Target, Homeodomain-only protein: MSTETASGPTEDQVEILEYNFNKVNKHPDPTTLCLIAAEAGLSEEETQKWFKQRLAQWRRSEGLPSECRSVTD

Starting antibody Fv, numbered sequentially along each chain: VH: EVQLVESGGGLVQPGRSLTLSCGASGFTDNKGRMHWVRQAPGKGLEWVSGIGRSGNGTGYADSVKGRFIISRDNAKNSLYLHMRSLTAEDTALYYCAKGDKKVGSRLFYLDYWGQGTLVTVSS VL: QSVLTQPPSVSAAPGQKVAISCSGSTSNIGIVDVSWYQQFPGTAPKLLLYDDDKRTSGIPDRFSGSKSGTSATLGITGLQTGDEAVYFCSTKVLFGAALLFGGGTKLTVL

Modelled complex:
Amino acid sequence: MSTETASGPTEDQVEILEYNFNKVNKHPDPTTLCLIAAEAGLSEEETQKWFKQRLAQWRRSEGLPSECRSVTD
Amino acid sequence: EVQLVESGGGLVQPGRSLTLSCGASGFTDNKGRMHWVRQAPGKGLEWVSGIGRSGNGTGYADSVKGRFIISRDNAKNSLYLHMRSLTAEDTALYYCAKGDKKVGSRLFYLDYWGQGTLVTVSS
Amino acid sequence: QSVLTQPPSVSAAPGQKVAISCSGSTSNIGIVDVSWYQQFPGTAPKLLLYDDDKRTSGIPDRFSGSKSGTSATLGITGLQTGDEAVYFCSTKVLFGAALLFGGGTKLTVL
């Protein structure tokens, strides 16, 4: 019965995740994702979920297609 | 009108403890990420510790890890550095510093600095 | 090791120009933004440049920043005696909470 997670990353964790998304890598490979998760104090699973959602938001805001190939900015 | 004011420095013997405080005022958002940076006499700047806006997301320089604890009290707009097991190598002017709260790349710019509080560790 | 290397000192005459280098690595300057701080004797550091080349409010355009590869440069033209200070470069540690500072460069205008 513990499938419901907390409300997601805290404000402090989101600031770290946003920094990495904007300045480092929008679509990190598994090794980079592990390092970002450690920096933010999150699980790799939660970090991956956040990046997936954040990238989708960014693509919508830029009018980009939903293609899964790497986005460099 | 924007101010960071450090206090709590002084002369202490090696092995003793000391707590530094920093009061923040005049900021539109007093909750941004905050840092302690120190400067030994005649030396350069050394980042010591940082803390996120909620009081989490702490980090420490290797030279102080396990001995220093950073904390904050957002109701009082205050930052603290509890220093234990002090050595002569901790002798420095300790600055409180803060960036503006911004999304993205601005977390790690130190826009505002106090004037520092001197810690001298000497037998 | 994450180290930002600066020359310990530079000097030039009033009206001349100088460049202050900051050497890092692919894991810091090569990826993350560089900021520069100015410190006069007996005062706190002051943020001079951020985001590699952006001046803070009130900094004249004779102060400039650039970055190439793993090196950053602070340029100062039209040197004035009031520019005598120590200049520090700084970056965030990639994937960490720490900030790095260079060792500082003392500028003498003579």
């Amino acid at each position: 019965m513990s499938t419901e997670t907390a409300s997601g990353p805290t404000e402090d964790q989101v600031e770290i995740l946003e920094y990495n998304f904007n300045k480092v890598n929008k679509h990190p490979d598994p090794t980079t994702l592990c390092l970002i998760a450690a920096e933010a104090g999150l699980s790799e699973e939660e970090t991956q979920k956040w990046f997936k959602q954040r990238l989708a938001q960014w693509r919508r805001s830029e009018g980009l297609p939903s293609e899964c190939r790497s986005v460099t900015d | 009108e924007v101010q960071l004011v450090e206090s709590g420095g002084g002369l202490v013997q090696p092995g003793r403890s000391l707590t530094l405080s920093c009061g923040a005022s005049g900021f539109t958002d007093n909750k941004g990420r905050m840092h302690w940076v120190r400067q030994a006499p005649g030396k350069g700047l050394e980042w010591v510790s940082g803390i996120g806006r909620s009081g989490n997301g702490t980090g420490y320089a290797d030279s102080v890890k396990g001995r220093f604890i950073i904390s904050r009290d957002n109701a009082k707009n205050s930052l603290y550095l509890h220093m234990r097991s002090l050595t002569a190598e901790d002798t420095a002017l300790y600055y409180c510093a803060k960036g503006d709260k911004k999304v993205g790349s601005r977390l790690f710019y130190l826009d505002y600095w106090g004037q520092g509080t001197l810690v001298t560790v000497s037998s | 090791q994450s180290v930002l290397t600066q020359p310990p000192s530079v000097s030039a005459a009033p009206g001349q120009k100088v460049a202050i280098s900051c050497s890092g690595s692919t894991s810091n300057i090569g990826i993350v933004d560089v900021s520069w701080y100015q410190q006069f004797p007996g005062t706190a550091p002051k943020l001079l440049l951020y985001d590699d080349d952006k001046r803070t409010s009130g900094i004249p355009d004779r102060f400039s920043g650039s970055k190439s590869g793993t090196s950053a440069t602070l340029g100062i033209t039209g040197l004035q005696t009031g520019d005598e200070a120590v200049y520090f470069c700084s970056t965030k540690v990639l994937f960490g909470a720490a900030l790095l500072f260079g060792g500082g460069t003392k500028l003498t205008v003579l």

Every structure and binding effect described here is a computational prediction, not a measurement.

## Step 1: VL 96

Does VL G96Q improve or worsen predicted binding?

Prediction: It improves it greatly, and the variant becomes the baseline, the design on which new mutations are made. The glycine, in CDR-L3, only grazes target E39, whereas the glutamine makes a backbone hydrogen bond to it. Since that bond uses the main chain, the benefit may come from replacing a flexible glycine and steadying the loop.

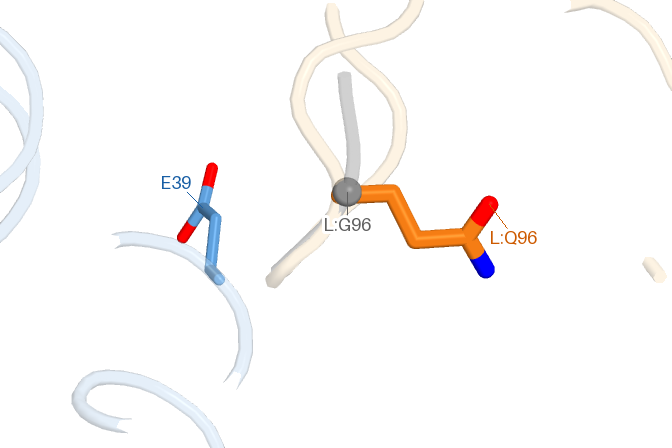
VL G96Q beside target E39, with the old side chain gray, the new one orange and the target blue. Dashes in these pictures mark polar contacts in a single prediction; the description keeps to bonds found in a majority of the models.

## Step 2: VH 109, VL 94

Are VH Y109D and VL L94V together expected to strengthen or weaken binding?

Prediction: Neither, so the baseline stays. In CDR-H3, VH Y109 brushes target K23, and in CDR-L3, VL L94 rests against target V24. Neither shorter replacement keeps a lasting contact, which suggests that these two contacts are dispensable here.

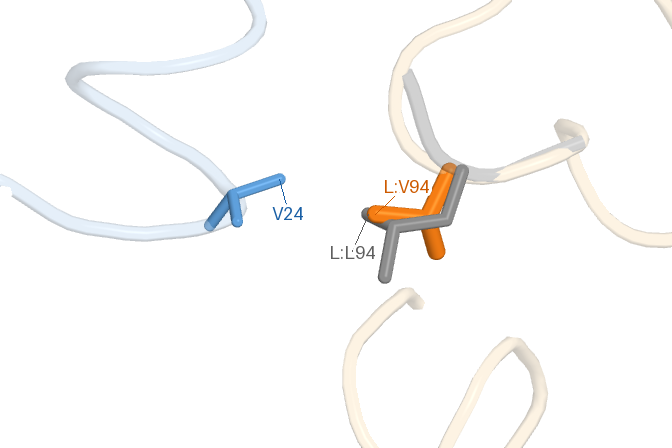
VL L94V with target V24.

## Step 3: VH 57, VL 96

What consequence do VH G57L and VL Q96R have for modelled binding?

Prediction: Essentially none, and the pair is set aside. In CDR-H2, VH G57 hardly reaches target D12, while leucine lies against target D12, Q13 and A40. VL R96 keeps the backbone hydrogen bond to target E39, and VL A97 adds another. The extra contacts bring no clear gain.

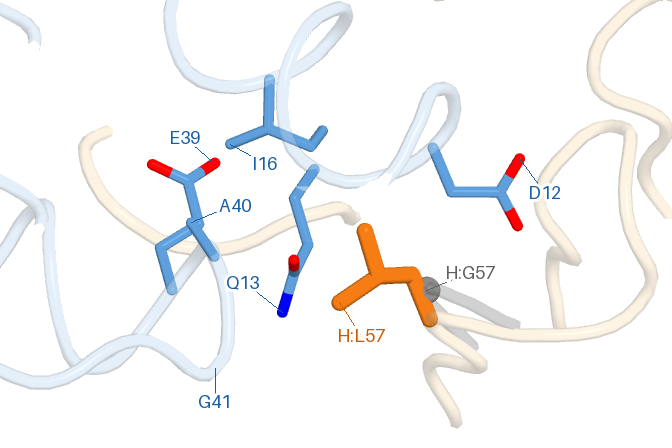
VH G57L among target D12, Q13, I16 and A40.

## Step 4: VH 57 and 106, VL 97

Where does a variant with VH G57L, VH R106Y and VL A97R land relative to the baseline?

Prediction: Above it, and all three mutations carry forward. VH L57 again covers target D12 and Q13. In CDR-H3, VH R106 has no stable partner, but tyrosine hydrogen-bonds to target E15. In CDR-L3, VL A97 only skims target I16 and E39, whereas the long arginine lies against I16 and donates a hydrogen bond to the E39 backbone. Meanwhile, VL Q96 loses its bond to target E39.

Because VH G57L also appears in the neutral step 3, the other two mutations are likelier sources of the gain, though neither is tested alone.

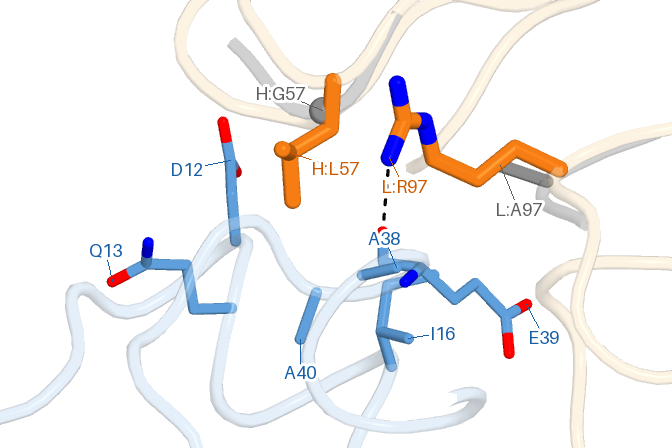
VL A97R and VH G57L with target D12, Q13, I16 and E39.

## Step 5: VH 107

Which direction does computed binding move with VH L107M?

Prediction: It stays flat, and leucine remains. This CDR-H3 leucine sits against target E15, and the more flexible methionine reaches target I16 as well. Either hydrophobic side chain seems adequate.

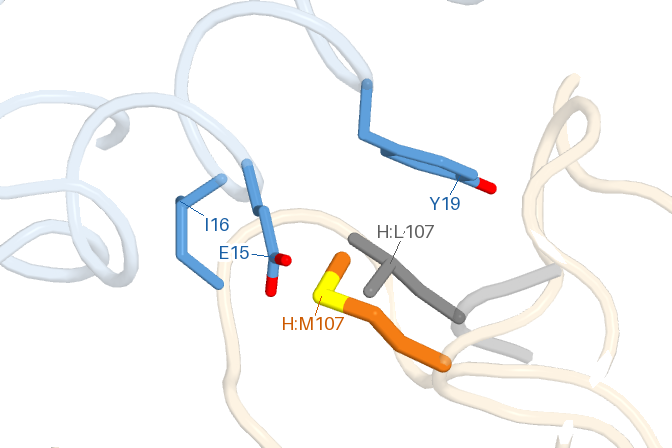
VH L107M near target E15, I16 and Y19.

## Step 6: VH 54

Can you tell whether VH S54A improves or worsens predicted binding?

Prediction: It looks neutral, so the baseline keeps serine. Both residues make a backbone hydrogen bond from CDR-H2 to target D12. That bond needs no hydroxyl group, which probably explains why alanine serves as well.

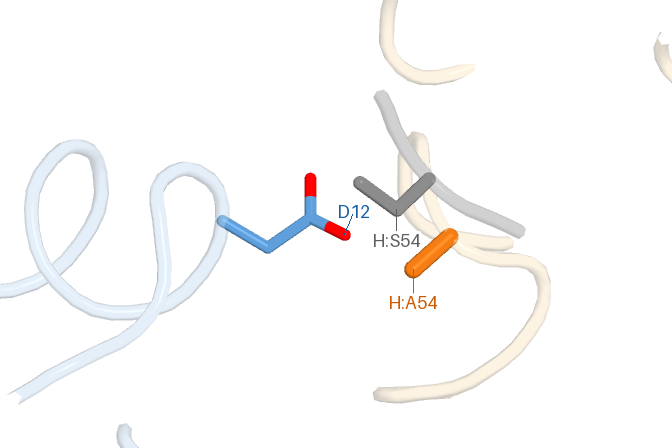
VH S54A beside target D12.

## Step 7: VL 32 and 94

Is the variant with VL V32F and VL L94F predicted to bind more strongly or more weakly?

Prediction: Much more weakly, and it is dropped. In CDR-L1, VL V32 scarcely meets target Y19, while phenylalanine presses against target Y19 and V24. VL F94 gives up the leucine's contact with target V24 and only grazes target T32. Elsewhere, VH L107 gains contact with target I16. Two bulky rings may be too much for the space around target V24, but their effects cannot be separated.

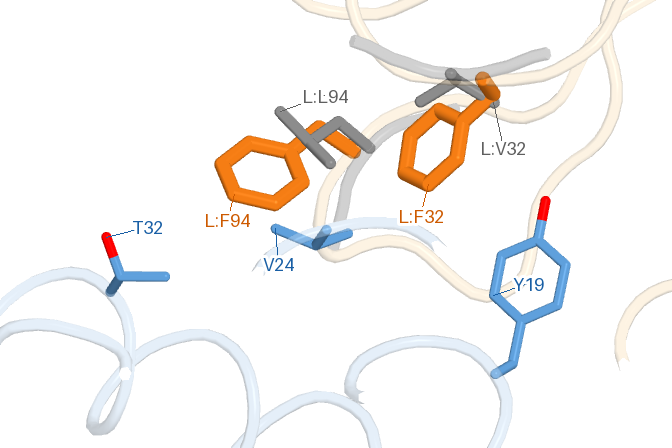
VL L94F and VL V32F with target Y19, V24 and T32.

## Step 8: VL 96

What does VL Q96R alone do to expected binding?

Prediction: Binding is about unchanged, and glutamine stays. In this baseline, both residues make only glancing contact with target E39. The arginine forms no salt bridge, so merely placing a positive charge near this glutamate appears insufficient.

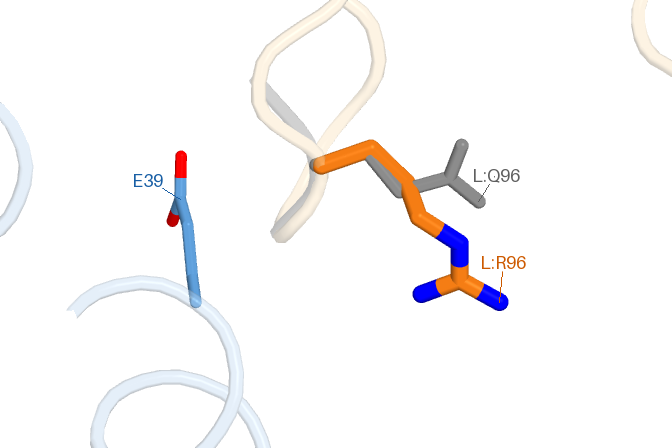
VL Q96R beside target E39.

## Step 9: VH 57, 105 and 107

Where do VH L57Y, S105Q and L107F place the design against the baseline?

Prediction: On par, and none is kept. VH Y57 preserves the packing against target D12 and Q13 and adds a hydrogen bond to Q13. VH Q105 loses the serine's faint contacts with target Y19 and K23, while VH F107 meets target E15 as leucine does.

Nearby, VH Y106 trades its hydrogen bond to target E15 for contact with target Y19, and VL R97 shifts its packing from target I16 to E39. Gains and losses may simply cancel.

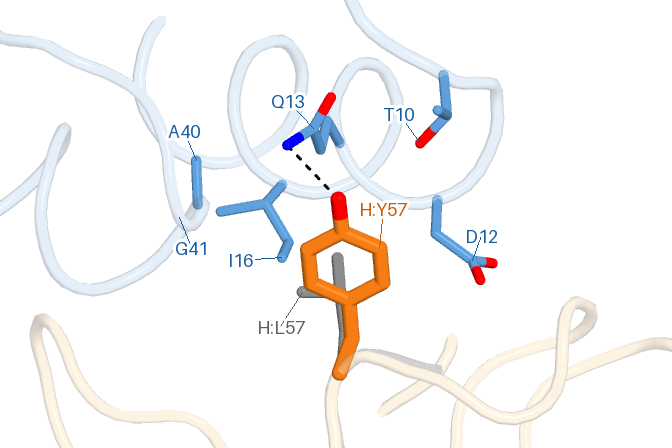
VH L57Y among target D12, Q13, I16 and A40.

## Step 10: VH 54 and 55, VL 33

Which way does predicted binding go with VH S54R, VH G55A and VL D33L?

Prediction: Sharply downward, so the baseline stands. Beforehand, VH S54 makes a backbone hydrogen bond to target D12, VH G55 brushes the same residue, and VL D33 in CDR-L1 forms a salt bridge with target K23. The variant cannot be placed reliably on the target, so its contacts are unknown. Leucine cannot supply that salt bridge, and larger residues might crowd CDR-H2, but either explanation is conjecture.

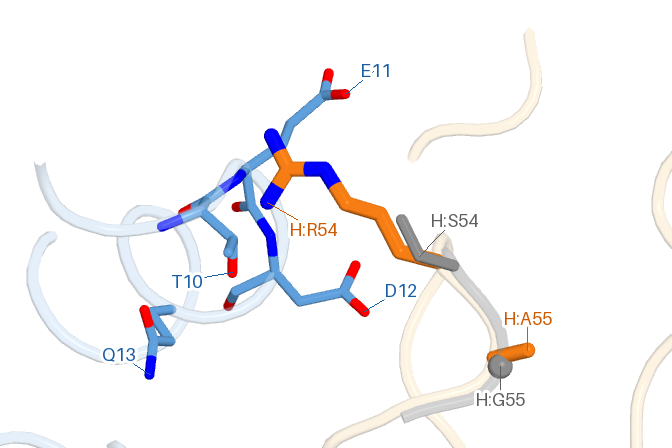
VH S54R and VH G55A, with the variant laid onto the earlier design's pose, near target T10, E11, D12 and Q13.

## Step 11: VL 95

Does VL F95K make modelled binding better or worse?

Prediction: Far worse, and phenylalanine stays. From CDR-L3, its ring spans a largely hydrophobic patch of target V24, T32, L35 and I36. Lysine retains only the L35 contact. This mutation acts alone, so the position clearly matters, probably because a slender, charged side chain covers a nonpolar surface poorly.

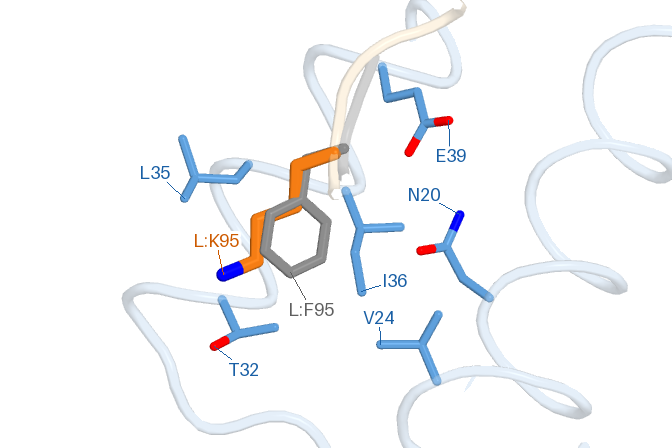
VL F95K with target V24, T32, L35 and I36.

## Step 12: VH 33, VL 32

Are VH R33W and VL V32L predicted to strengthen or weaken binding?

Prediction: They strengthen it, and both enter the baseline. VL L32 settles against target Y19, which valine hardly reaches. At VH 33, in CDR-H1, neither arginine nor tryptophan holds a consistent target contact.

The CDR-H3 contacts also rearrange. VH S105 takes over hydrogen bonding to target E15 from VH Y106, which now packs against target E15 and I16, while VH L107 loses its E15 contact. The gain could reflect leucine's longer reach, an indirect effect of tryptophan, or both.

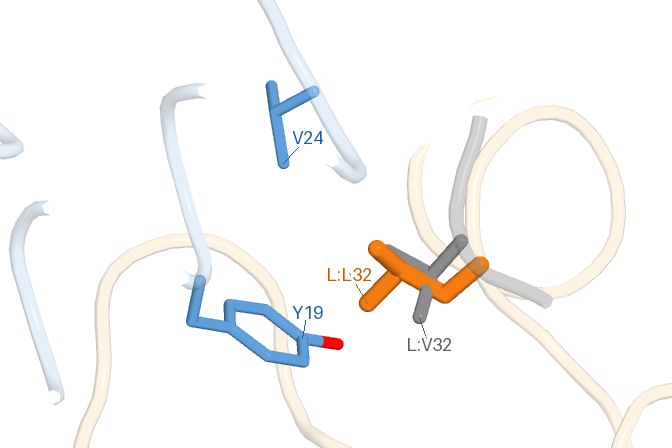
VL V32L near target Y19 and V24.

## Step 13: VH 53, VL 92 and 95

What follows for computed binding from VH R53Y, VL K92P and VL F95H?

Prediction: It becomes much weaker, and all three are discarded. In CDR-H2, VH R53 forms salt bridges with target E11, D12 and E15, whereas tyrosine offers just a backbone hydrogen bond to D12. In CDR-L3, VL K92 lies along target Y19 and pairs with target E39, but proline only skims Y19. VL H95 keeps target L35 and I36 while losing V24 and T32. VH S105 also loses its bond to target E15. Lost charge pairing and reduced hydrophobic cover may both contribute.

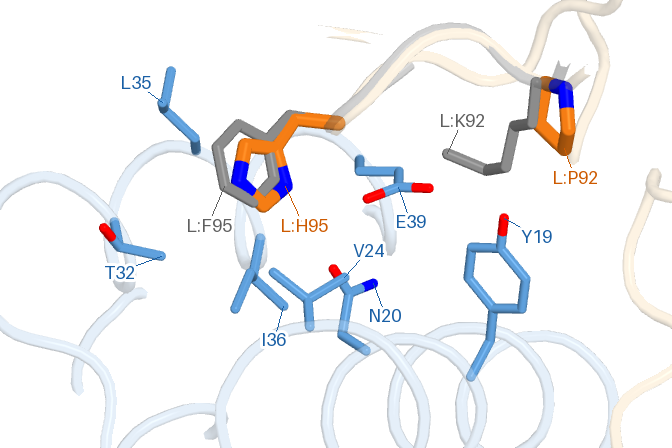
VL F95H and VL K92P with target Y19, V24, T32, L35, I36 and E39.

## Step 14: VH 54 and 105

Where does the VH S54D and S105R variant stand relative to the baseline?

Prediction: Level with it, so nothing changes. VH D54 keeps the backbone hydrogen bond to target D12, but loses the side-chain bond that serine now makes and brings two negative charges close together. VH R105 only grazes target E15, to which serine hydrogen-bonds. Neither serine's side-chain bond seems essential, and the contacts do not explain why the like charges are tolerated.

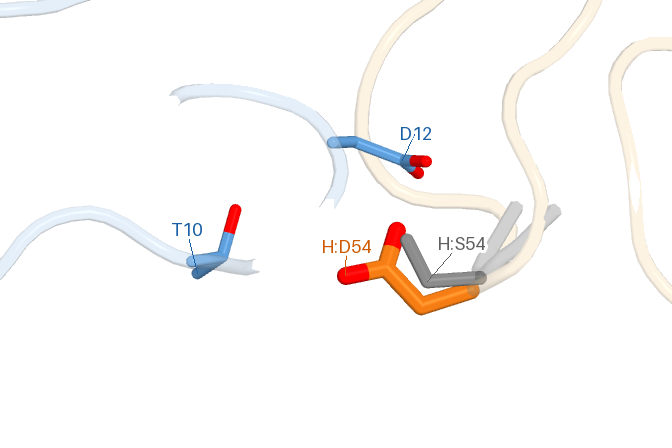
VH S54D beside target T10 and D12.

## Step 15: VH 54, VL 31 and 32

In which direction do VH S54T, VL I31T and VL L32Y move expected binding?

Prediction: Downward, and they are not retained. VH T54 preserves both hydrogen bonds to target D12. In CDR-L1, VL I31 rests on target V24, while the smaller, more polar threonine only brushes K23 and V24. VL Y32 extends the leucine's contact with target Y19 to K23 and V24, and VH S105 loses its bond to target E15.

Lost hydrophobic packing at VL 31 or crowding at VL 32 could be responsible. As in step 7, a ring at VL 32 accompanies a decline without being isolated as its cause.

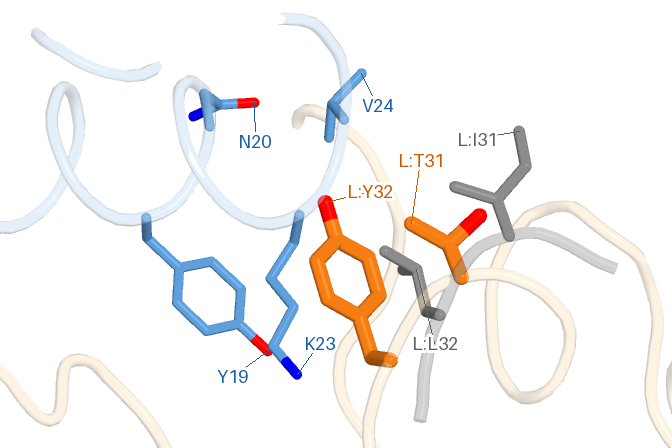
VL L32Y and VL I31T with target Y19, N20, K23 and V24.

## Step 16: VH 105, VL 94

Do VH S105Y and VL L94R improve or worsen predicted binding?

Prediction: They worsen it, and the baseline holds. VH Y105 lies against target N22 and K23, giving up the serine's bond to target E15. VL R94 barely reaches target V24, where leucine packs. VH Y106 loses its packing against target E15, I16 and Y19.

New contacts, from VH W33 to target I16, VH R53 to target E15 and the VH G55 backbone to target D12, do not compensate. The tyrosine may displace CDR-H3, or the charged arginine may suit target V24 poorly.

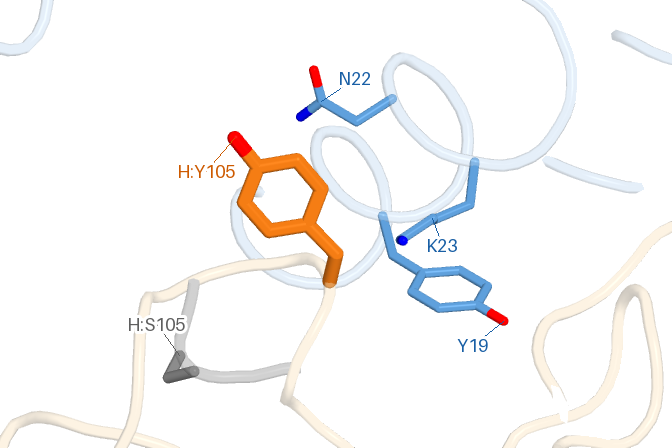
VH S105Y, with the old binder laid onto the new pose, near target Y19, N22 and K23.

## Step 17: VH 29, 54 and 105

Is binding expected to be stronger or weaker with VH D29V, S54D and S105Q?

Prediction: About the same, and the baseline is retained. VH 29, in CDR-H1, has no lasting target contact as either residue. VH D54 again keeps only the backbone bond to the like-charged target D12, and VH Q105 reduces the hydrogen bond with target E15 to a light touch. As in step 14, both serines appear replaceable.

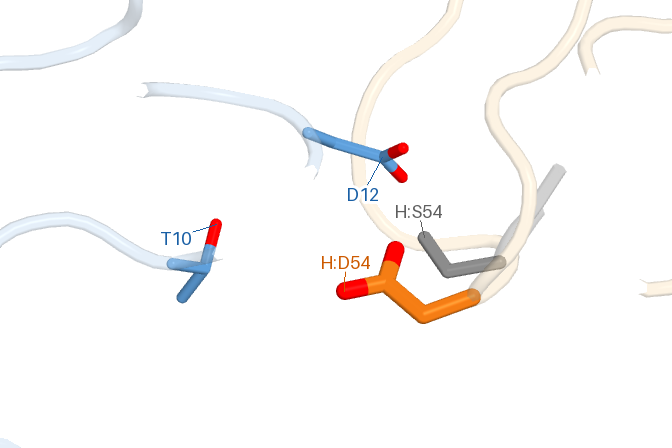
VH S54D with target T10 and D12.

## Step 18: VH 106, VL 33 and 96

What consequence do VH Y106A, VL D33W and VL Q96N have for modelled binding?

Prediction: It weakens, and the mutations are left out. VH Y106 packs against target E15, I16, Y19 and E39 and hydrogen-bonds to E39, all of which alanine forfeits. VL W33 replaces the salt bridge to target K23 with packing, while VL N96, like glutamine, only skims target E39.

VH L107 gains contact with target E15 and I16, and VL K92 hydrogen-bonds to target Y19, but VL L94 loses target V24. The missing ring and the missing salt bridge are both plausible causes.

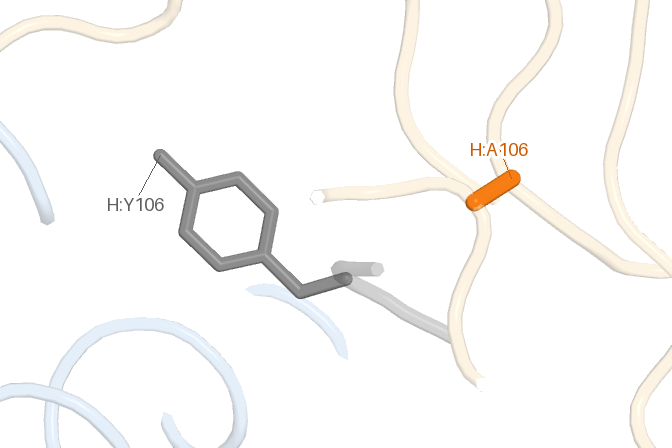
VH Y106A, with the old binder laid onto the new pose.

## What does this target want from a binder?

The best design comes from step 12 and is predicted to bind far better than the start, with a confidently modelled interface. It carries VH R33W, G57L and R106Y, and VL V32L, G96Q and A97R.

Its sequence: VH: EVQLVESGGGLVQPGRSLTLSCGASGFTDNKGWMHWVRQAPGKGLEWVSGIGRSGNLTGYADSVKGRFIISRDNAKNSLYLHMRSLTAEDTALYYCAKGDKKVGSYLFYLDYWGQGTLVTVSS VL: QSVLTQPPSVSAAPGQKVAISCSGSTSNIGILDVSWYQQFPGTAPKLLLYDDDKRTSGIPDRFSGSKSGTSATLGITGLQTGDEAVYFCSTKVLFQRALLFGGGTKLTVL

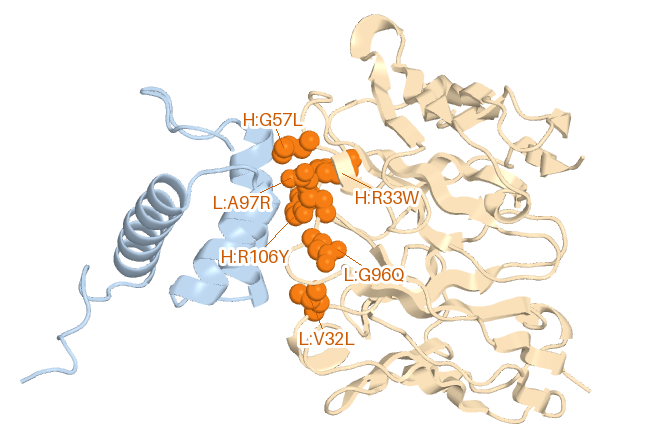
The whole final complex, with the target pale blue, the binder pale orange and side chains that differ from the start as orange spheres.

The predictions most clearly favor a hydrophobic ring, phenylalanine, at VL 95 over target V24, T32, L35 and I36, and glutamine over glycine at VL 96, where arginine does about as well.

Combined mutations give less direct support for matching charges: VH R53 at target E11, D12 and E15, VL K92 at target E39, and VL D33 at target K23. They also favor tyrosine at VH 106 and arginine at VL 97, both reaching target I16 and E39, and aliphatic side chains at VL 31 and 32 against target V24 and Y19.

VH 54, 57 and 107 accept some variety. The predictions argue against lysine at VL 95 and against combinations that remove the salt bridges, strip the ring from VH 106, or put aromatic bulk at VL 32, VL 94 or VH 105.